# Minibinder replacements against an MXAN-0049 immunity protein

The site on this target, an Immunity MXAN-0049 protein domain-containing protein from Pseudomonadota, mixes exposed aromatic side chains, an open strand edge and many charged groups. A binder has to cover the nonpolar surface and pair with the backbone while accommodating the charges around them.

Target sequence: MPLTVYKFEVIEGQEWIFPADDDDYETFSAMDGRVIQDWIAPVMKLDAADRTYSDFPWLGEHAPILKRPAVDALAPVLVEHGQLLPIKGEEVWLFNTTTVLDALDHEQSRIVYFDNGDILDIERHIFRREKIGAAQLFKLPMRASAIYVTDSFVEQVSSAGLRGVSFIRVWTSAEK

Starting minibinder, 79 residues: MSPNEIRVTEEKIQEVVDLVLEEARKRGAKTMSEIIRLIYSNPELRRALRKATGSTRKEKYPTFREAAHIAKKVLEELR

Backbone model:
Amino acid sequence: MPLTVYKFEVIEGQEWIFPADDDDYETFSAMDGRVIQDWIAPVMKLDAADRTYSDFPWLGEHAPILKRPAVDALAPVLVEHGQLLPIKGEEVWLFNTTTVLDALDHEQSRIVYFDNGDILDIERHIFRREKIGAAQLFKLPMRASAIYVTDSFVEQVSSAGLRGVSFIRVWTSAEK
Amino acid sequence: MSPNEIRVTEEKIQEVVDLVLEEARKRGAKTMSEIIRLIYSNPELRRALRKATGSTRKEKYPTFREAAHIAKKVLEELR
């Protein structure tokens, strides 16, 4: 049975969420899947004016921000794969993925790099299925990796009727 | 170097930074969040970034890494 991997996709016009303090961008940039023990909750501000309600207001693909309906529906699978970290200023949580898998085939994937060699973006994903195993959600071993999810996770989101969330398929395994 | 490996030069990144900086000065943006919001809300800036990185994807927001990198450089030049 093929495995399909997705990542979170922004919906044009959905609610955004941003930190109030520029210093917090370094915190988000440094997230590499390590467990965070001494979390100091940043203040964040929801940008909802003329925007469509989302249970996952958009910060970026690397650290989903969840409102209470999403936490209530997904906490069991989320806490199995990482941490739900509190945020100040809005009733939301940041998900820190601590399931880190070296699952990307760097030779077959189309990867865009900065001049310094850090990954800027992955234009076409090829994964190694054996490295994913039974994980429903994971990140790559890099700072601010996108969060990748499987069919099972996407089905849970859909079944819970969560709003303002979308996924884009990035890879499907071959059955051959 | 792999044929599937793409390198984005600092020169191409700076082209995008210059466009974002122009818009940031016009709008009075002074923070990372304000600059990233400009990038998110302006399809022409998003298109410029896609061109600079060689992306063939549909119009989408940049990755966090892209947006934060550009915004940090813009903020440094505003100072």
């Amino acid at each position: 049975m093929p495995l399909t991997v997705y990542k979170f996709e922004v919906i044009e016009g959905q609610e955004w969420i941003f930190p109030a303090d520029d210093d917090d961008y370094e915190t988000f940039s440094a997230m590499d899947g390590r467990v965070i023990q001494d979390w100091i909750a940043p203040v964040m501000k929801l940008d909802a004016a003329d925007r469509t309600y989302s249970d996952f207001p958009w910060l970026g693909e690397h650290a989903p921000i969840l409102k209470r309906p999403a936490v209530d529906a997904l906490a069991p699978v989320l806490v199995e794969h990482g941490q739900l970290l509190p945020i100040k200023g809005e009733e939301v949580w940041l998900f820190n993925t601590t399931t880190v898998l070296d699952a990307l085939d760097h030779e077959q994937s189309r990867i865009v790099y900065f001049d310094n060699g850090d990954i800027l973006d992955i234009e076409r994903h090829i994964f190694r299925r054996e490295k994913i195993g039974a994980a429903q959600l994971f990140k790559l071993p890099m700072r601010a990796s996108a969060i990748y999810v499987t069919d099972s996770f996407v089905e849970q989101v859909s079944s819970a009727g969560l709003r303002g969330v979308s996924f884009i398929r990035v890879w499907t395994s071959a059955e051959k | 170097m792999s044929p599937n490996e793409i390198r984005v030069t600092e020169e191409k990144i700076q082209e995008v930074v210059d466009l974002v900086l122009e818009e940031a000065r016009k709008r009075g943006a002074k923070t990372m969040s304000e600059i990233i919001r400009l990038i998110y809300s302006n399809p022409e800036l998003r298109r410029a970034l896609r061109k600079a990185t060689g992306s063939t994807r549909k119009e989408k927001y940049p990755t966090f890494r892209e947006a934060a990198h550009i915004a940090k450089k813009v903020l440094e030049e505003l100072r």

All structures and changes in binding described here come from computation, not experiment. Each variant is compared with its parent, the best design so far.

## Y to D at position 61

Binder Y61 sits in a loop, lying against target V10, W16 and W58 and hydrogen-bonding to W16. The replacement is computed to be unfavorable. Aspartate keeps only the V10 contact, probably because a short, charged side chain covers this nonpolar patch poorly.

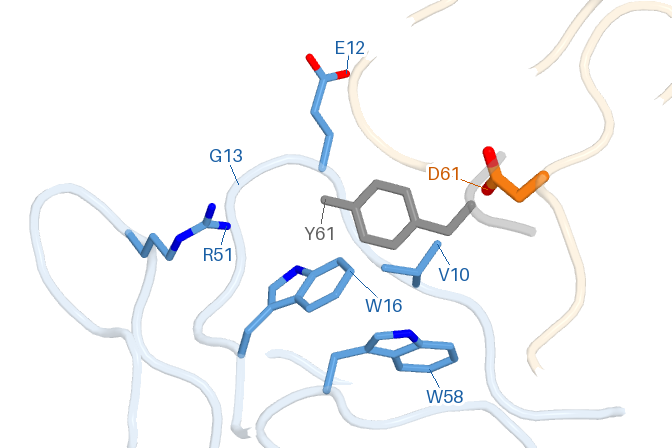
Y to D at position 61, with the old side chain gray, the new one orange, and target residues including V10, W16 and W58 blue. Throughout, dashed lines are the polar contacts of just the one model drawn; the text follows the consensus of the predictions, so the two can differ.

## R to G at position 46, T to N at 56, R to M at 65

Binder R46 grazes target E12, and the backbone of binder T56 bonds to target E123. Binder R65 touches target M142 and bonds to the I119 backbone. Together the replacements are computed to be neutral, and the parent stays. Glycine makes no lasting contact, asparagine keeps the backbone bond, and methionine meets target D118, L120 and A144, perhaps offsetting the lost arginine contacts.

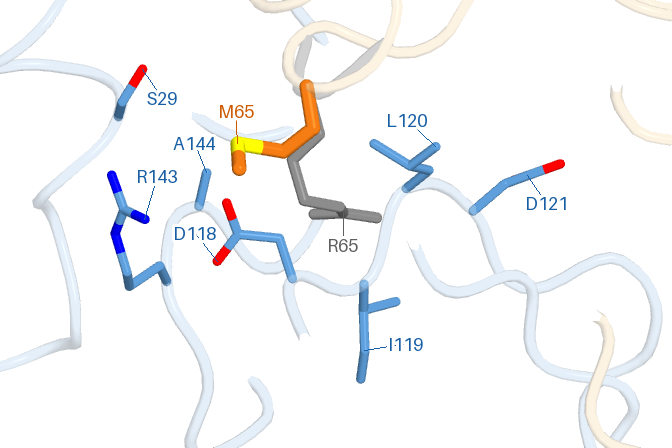
R to M at position 65, beside target D118, I119, L120 and A144.

## R to Q at position 37

In the binder's second helix, R37 lies across target W16 and F18 and forms a salt bridge with D47. This replacement is computed to be favorable and is carried forward. Glutamine keeps both aromatic contacts and hydrogen-bonds to D47. A neutral amide may suit this spot because it satisfies the acid without holding a charge against nonpolar surface.

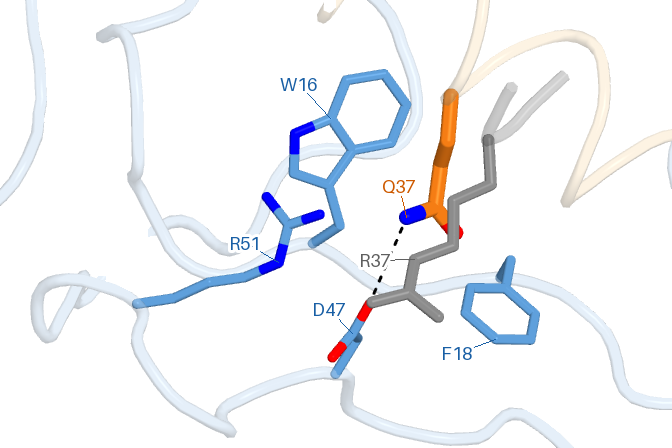
R to Q at position 37, with target W16, F18, D47 and R51.

## E to K at position 5, V to A at 8, R to A at 65

On the binder's strand, E5 touches target Y113, while V8 pairs with that residue's backbone and touches target L120. Binder R65 meets target M142 and bonds to the I119 and A144 backbones. The computed effect is unfavorable. Both strand positions hold on to Y113, but the packing at position 8 and the arginine's bonds disappear. No single replacement can be blamed.

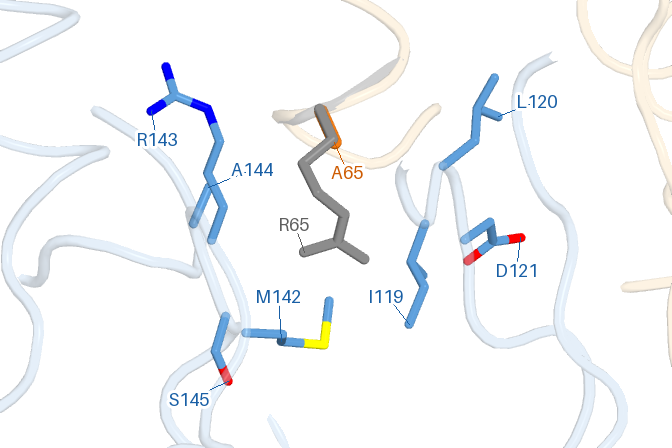
R to A at position 65, near target I119, M142 and A144.

## V to A at position 8, H to Y at 69

Binder V8 contacts target Y113 and L120, and H69, in the binder's fourth helix, rests on target F114. The pair is computed to be unfavorable. Alanine keeps its backbone bond but loses L120, tyrosine still meets F114, and binder R7 loses its bond to target D115. These contacts offer no clear cause.

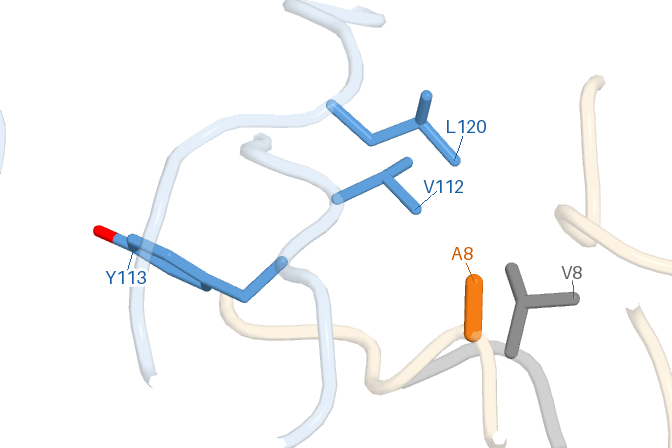
V to A at position 8, with target V112, Y113 and L120.

## V to A at position 8, Y to R at 61

In the parent, V8 meets target Y113 and L120, while binder Y61 touches target V10 and hydrogen-bonds to E12. This variant is computed to be unfavorable. Alanine loses L120, and arginine leaves V10 and forms a salt bridge with E12. The charge pair may be a poor substitute for tyrosine's fit.

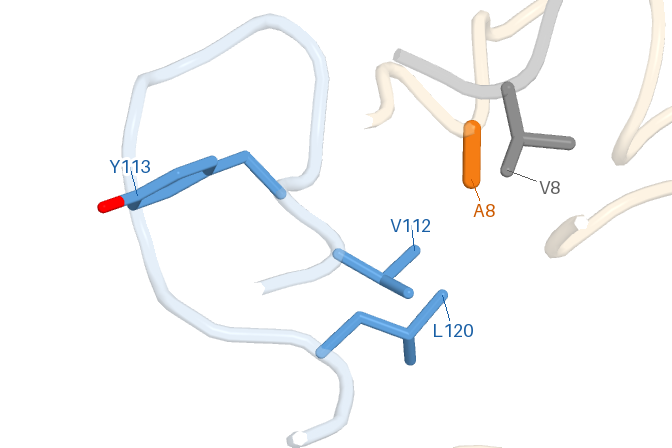
V to A at position 8, beside target V112, Y113 and L120.

## V to A at position 8

Here only binder V8 changes, where it meets target Y113 and L120. The computed result is neutral, so the parent stays. Backbone pairing survives, and the lost L120 contact seems dispensable. This points to the replacements at 69 and 61, alone or combined with alanine, as the problem in the preceding two variants.

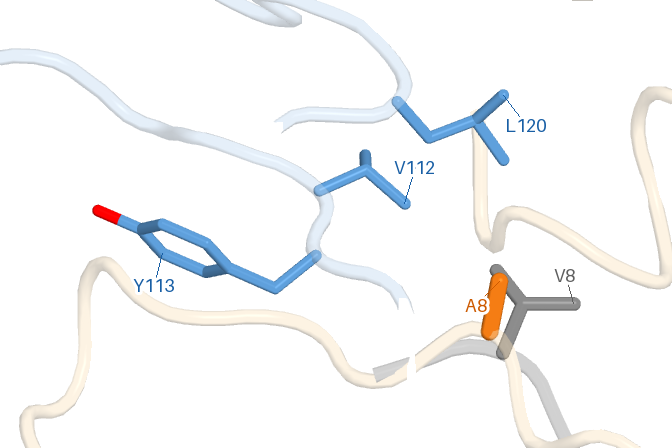
V to A at position 8, near target V112, Y113 and L120.

## R to N at position 7, Y to L at 40

Binder R7 lies on target Y113 and bonds to the D115 backbone. Y40, in the binder's second helix, covers target V10 and W16. Changing both is computed to be strongly unfavorable. Asparagine only brushes the target, and leucine keeps W16 but not V10. Either loss could be responsible.

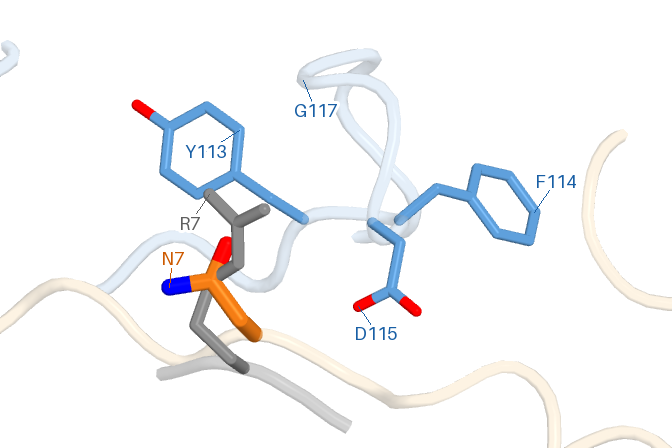
R to N at position 7, with target Y113, F114 and D115.

## V to H at position 8, H to V at 69

Binder V8 sits by target Y113 and L120, and binder H69 by target F114. The exchange is computed to be strongly unfavorable. Histidine keeps the backbone pairing but meets target V112 instead of L120, and valine retains F114. Neighboring binder R7 loses its contacts, so histidine may crowd the strand, although its effect is not isolated.

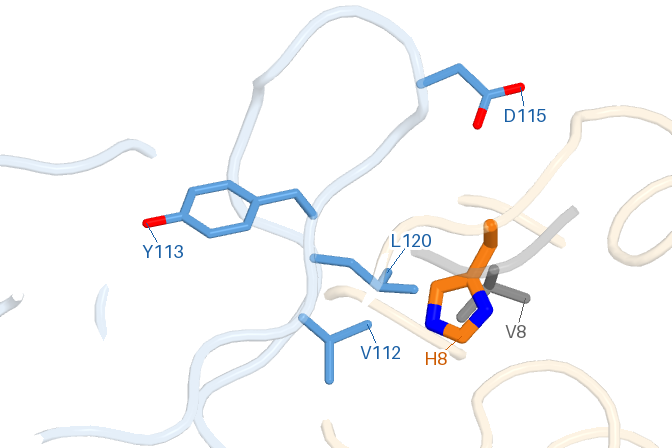
V to H at position 8, among target V112, Y113, D115 and L120.

## I to M at position 13, E to Q at 66

I13, in the binder's first helix, scarcely reaches target F114 and L120. Binder E66 leans on L120, close to the like charge of target D121. The variant is computed to be unfavorable. Methionine gains contact with F114, while glutamine largely withdraws from L120. That lost packing may outweigh any relief from repulsion.

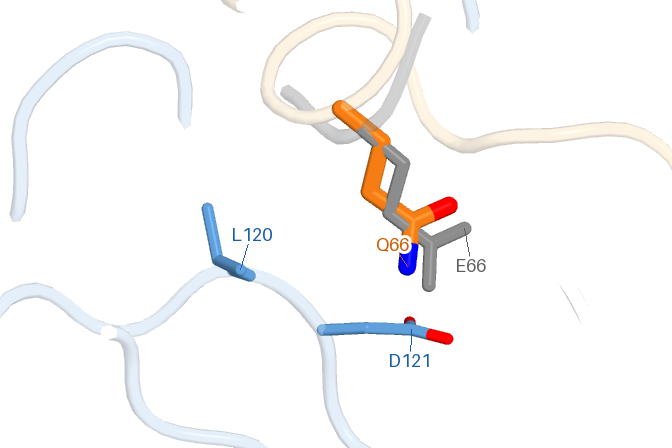
E to Q at position 66, beside target L120 and D121.

## E to D at position 10, H to N at 69

Binder E10 bonds through its backbone to target D115, and binder H69 touches target F114. Computed binding is essentially unchanged, and neither replacement is kept. Aspartate preserves the bond and touches D115, bringing like charges close. Asparagine reaches target F114 and L120, suggesting that position 69 tolerates a compact polar group.

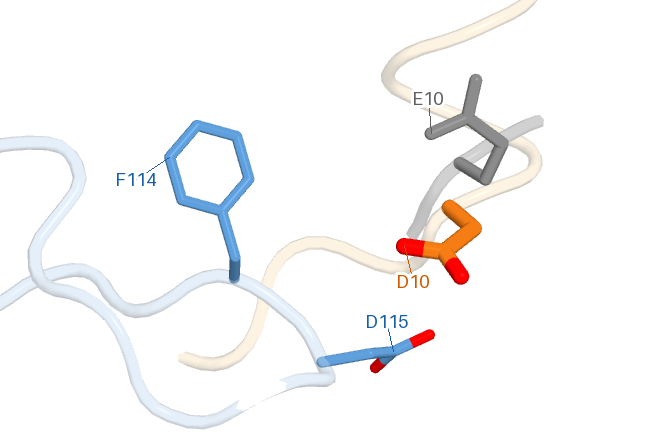
E to D at position 10, with target F114 and D115.

## R to K at position 7, K to R at 60

Binder R7 contacts target Y113 and D115, while K60, in a binder loop, forms salt bridges with target D121 and E123. The swap is computed to be neutral, leaving the parent in place. Arginine keeps the D121 bridge, and lysine hardly contacts the target. Position 7's contacts thus seem expendable, which casts suspicion on the earlier leucine at 40.

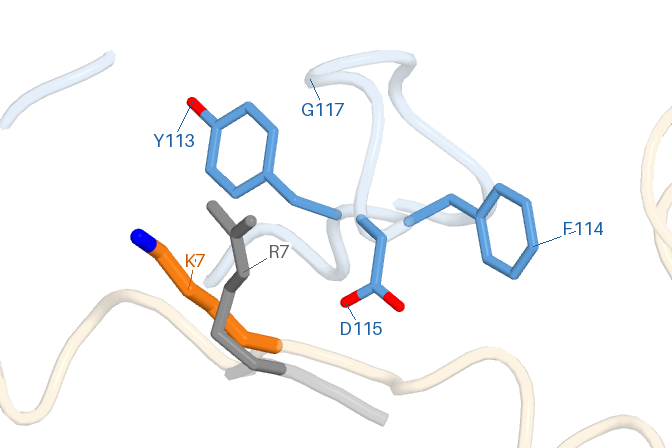
R to K at position 7, near target Y113, F114 and D115.

## T to Y at position 63, H to W at 69

The binder's loop residue T63 bonds to the target's L120 backbone and touches D121. Binder H69 lies on target F114. The computed outcome is strongly unfavorable. Tyrosine trades the backbone bond for bonds to target K7 and D121, and tryptophan finds no stable contact. One or both rings may be too bulky.

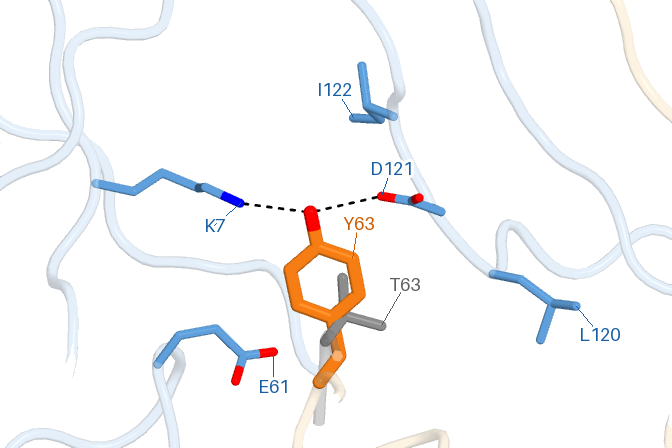
T to Y at position 63, among target K7, E61, L120 and D121.

## Y to F at position 40, P to K at 62, L to I at 75

Binder Y40 covers target V10 and W16, while binder P62 and L75 skim target E61 and D22, respectively. This combination is computed to be strongly unfavorable. The binder cannot be placed reliably, so its new contacts are unknown. Losing the tyrosine hydroxyl or the proline's loop rigidity could matter, but both ideas are conjecture.

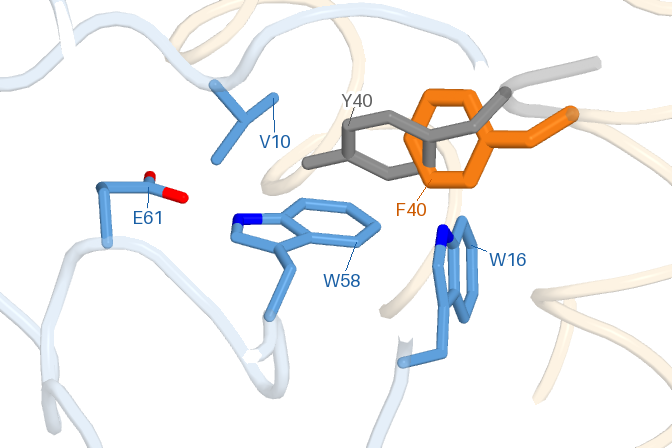
Y to F at position 40, with target V10, W16, W58 and E61.

## S to E at position 41, R to A at 65

S41, in the binder's second helix, has no lasting target contact. Binder R65 reaches target I119, M142 and A144. The pair is computed to be favorable, and this variant becomes the parent. Glutamate forms a salt bridge with target R51, and alanine settles on target L120. The new charge pair is a plausible cause, though neither replacement is tested alone.

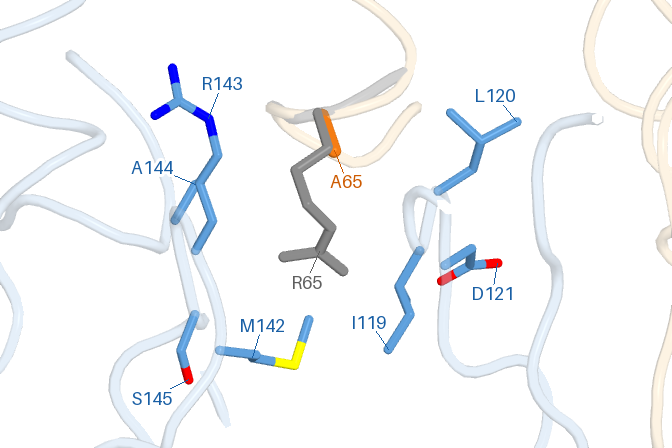
R to A at position 65, beside target I119, L120, M142 and A144.

## K to N at position 60, Y to W at 61, T to M at 63

In this binder loop, K60 pairs with target D121 and E123. Binder Y61 touches target V10, and binder T63 bonds to the target's L120 backbone. Replacing all three is computed to be unfavorable. Tryptophan meets target V10 and E12, but asparagine loses both salt bridges and methionine loses the backbone bond. The missing polar contacts may account for the decline.

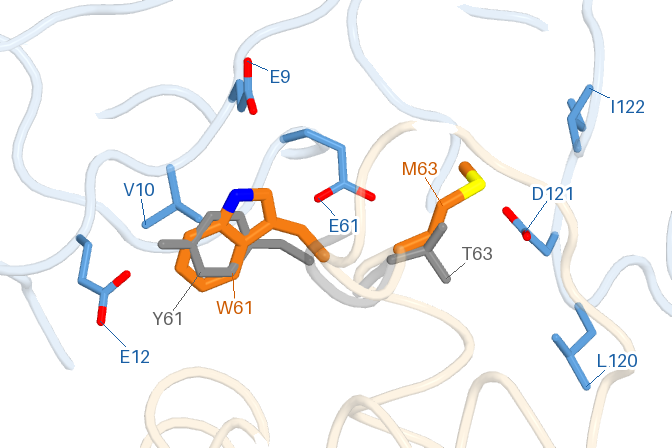
T to M at position 63 and Y to W at position 61, with target V10, E12, L120 and D121.

## N to K at position 4, H to F at 69

Binder N4 hydrogen-bonds to target R124 and the E107 and I111 backbones, while binder H69 meets target F114. The result is computed to be unfavorable. Lysine keeps only the I111 bond, phenylalanine touches target F114 and L120, and binder K60 loses its salt bridges. Lysine cannot accept a hydrogen bond from arginine, which may contribute.

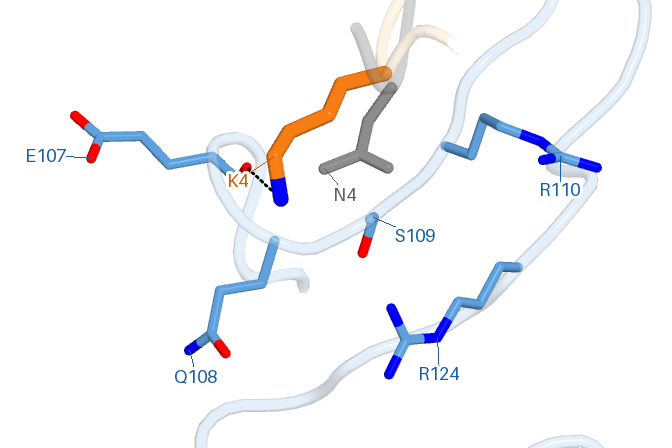
N to K at position 4, near target E107, S109, R110 and R124.

## E to K at position 5, V to A at 8, E to A at 66

Binder E5 and V8 lie along target Y113. Binder V8 and E66 touch target L120, with E66 near the acidic target D121. These replacements are computed to be favorable and are kept. The Y113 contacts persist, position 8 releases L120, and binder T53 gains contacts with target V112 and L120. Alanine at 66 removes a repulsive charge while retaining L120, unlike the earlier glutamine. That may explain the gain, but its contribution is not isolated.

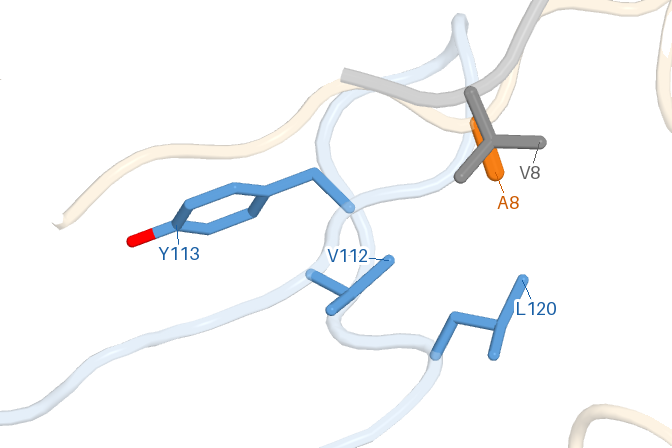
V to A at position 8, alongside target V112, Y113 and L120.

## The resulting design

Best sequence overall: MSPNKIRATEEKIQEVVDLVLEEARKRGAKTMSEIIQLIYENPELRRALRKATGSTRKEKYPTFAAAAHIAKKVLEELR

This binder carries K5, A8, Q37, E41, A65 and A66. Its interface is modelled with confidence and is computed to be far more favorable than the starting one.

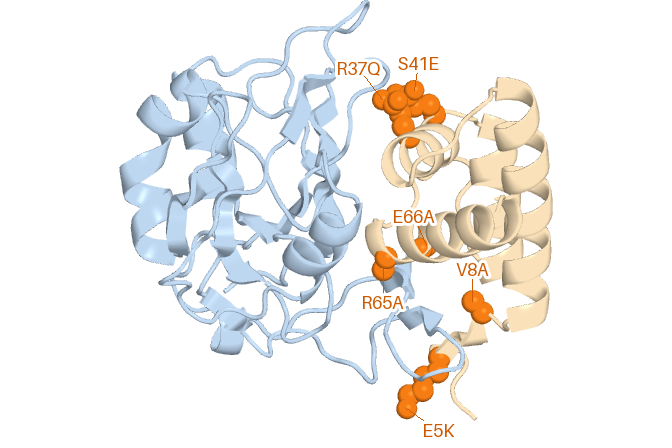
The whole final complex, with the target pale blue, the binder pale orange and side chains that differ from the start as orange spheres.

## What the target wants from a binder

The predictions favor a binder strand whose positions 4, 6 and 8 pair with the backbone of target I111 and Y113. Asparagine at 4 adds hydrogen bonds, and either alanine or valine serves at 8. Binder M32, S33, I36, Y40, Y61 and F64 cover the nonpolar surface around target V10, W16, F18 and Y25.

Among polar contacts, glutamine at 37 has the clearest support, as the only gain tested alone. The favored design also sets an acid at 41 against target R51, a base at 60 against target D121 and E123, and threonine at 63 against the target's L120 backbone. Alanines at 65 and 66 fit in combination with other replacements, and position 69 appears to prefer histidine or asparagine beside target F114.

The predictions disfavor variants that replace the tyrosine at 40 or 61, enlarge positions 8 or 63, or put more hydrophobic side chains at 69. Most of that evidence comes from grouped replacements, and context matters: K5, A8 and A65 are unfavorable together in an earlier parent, yet all appear in the best design.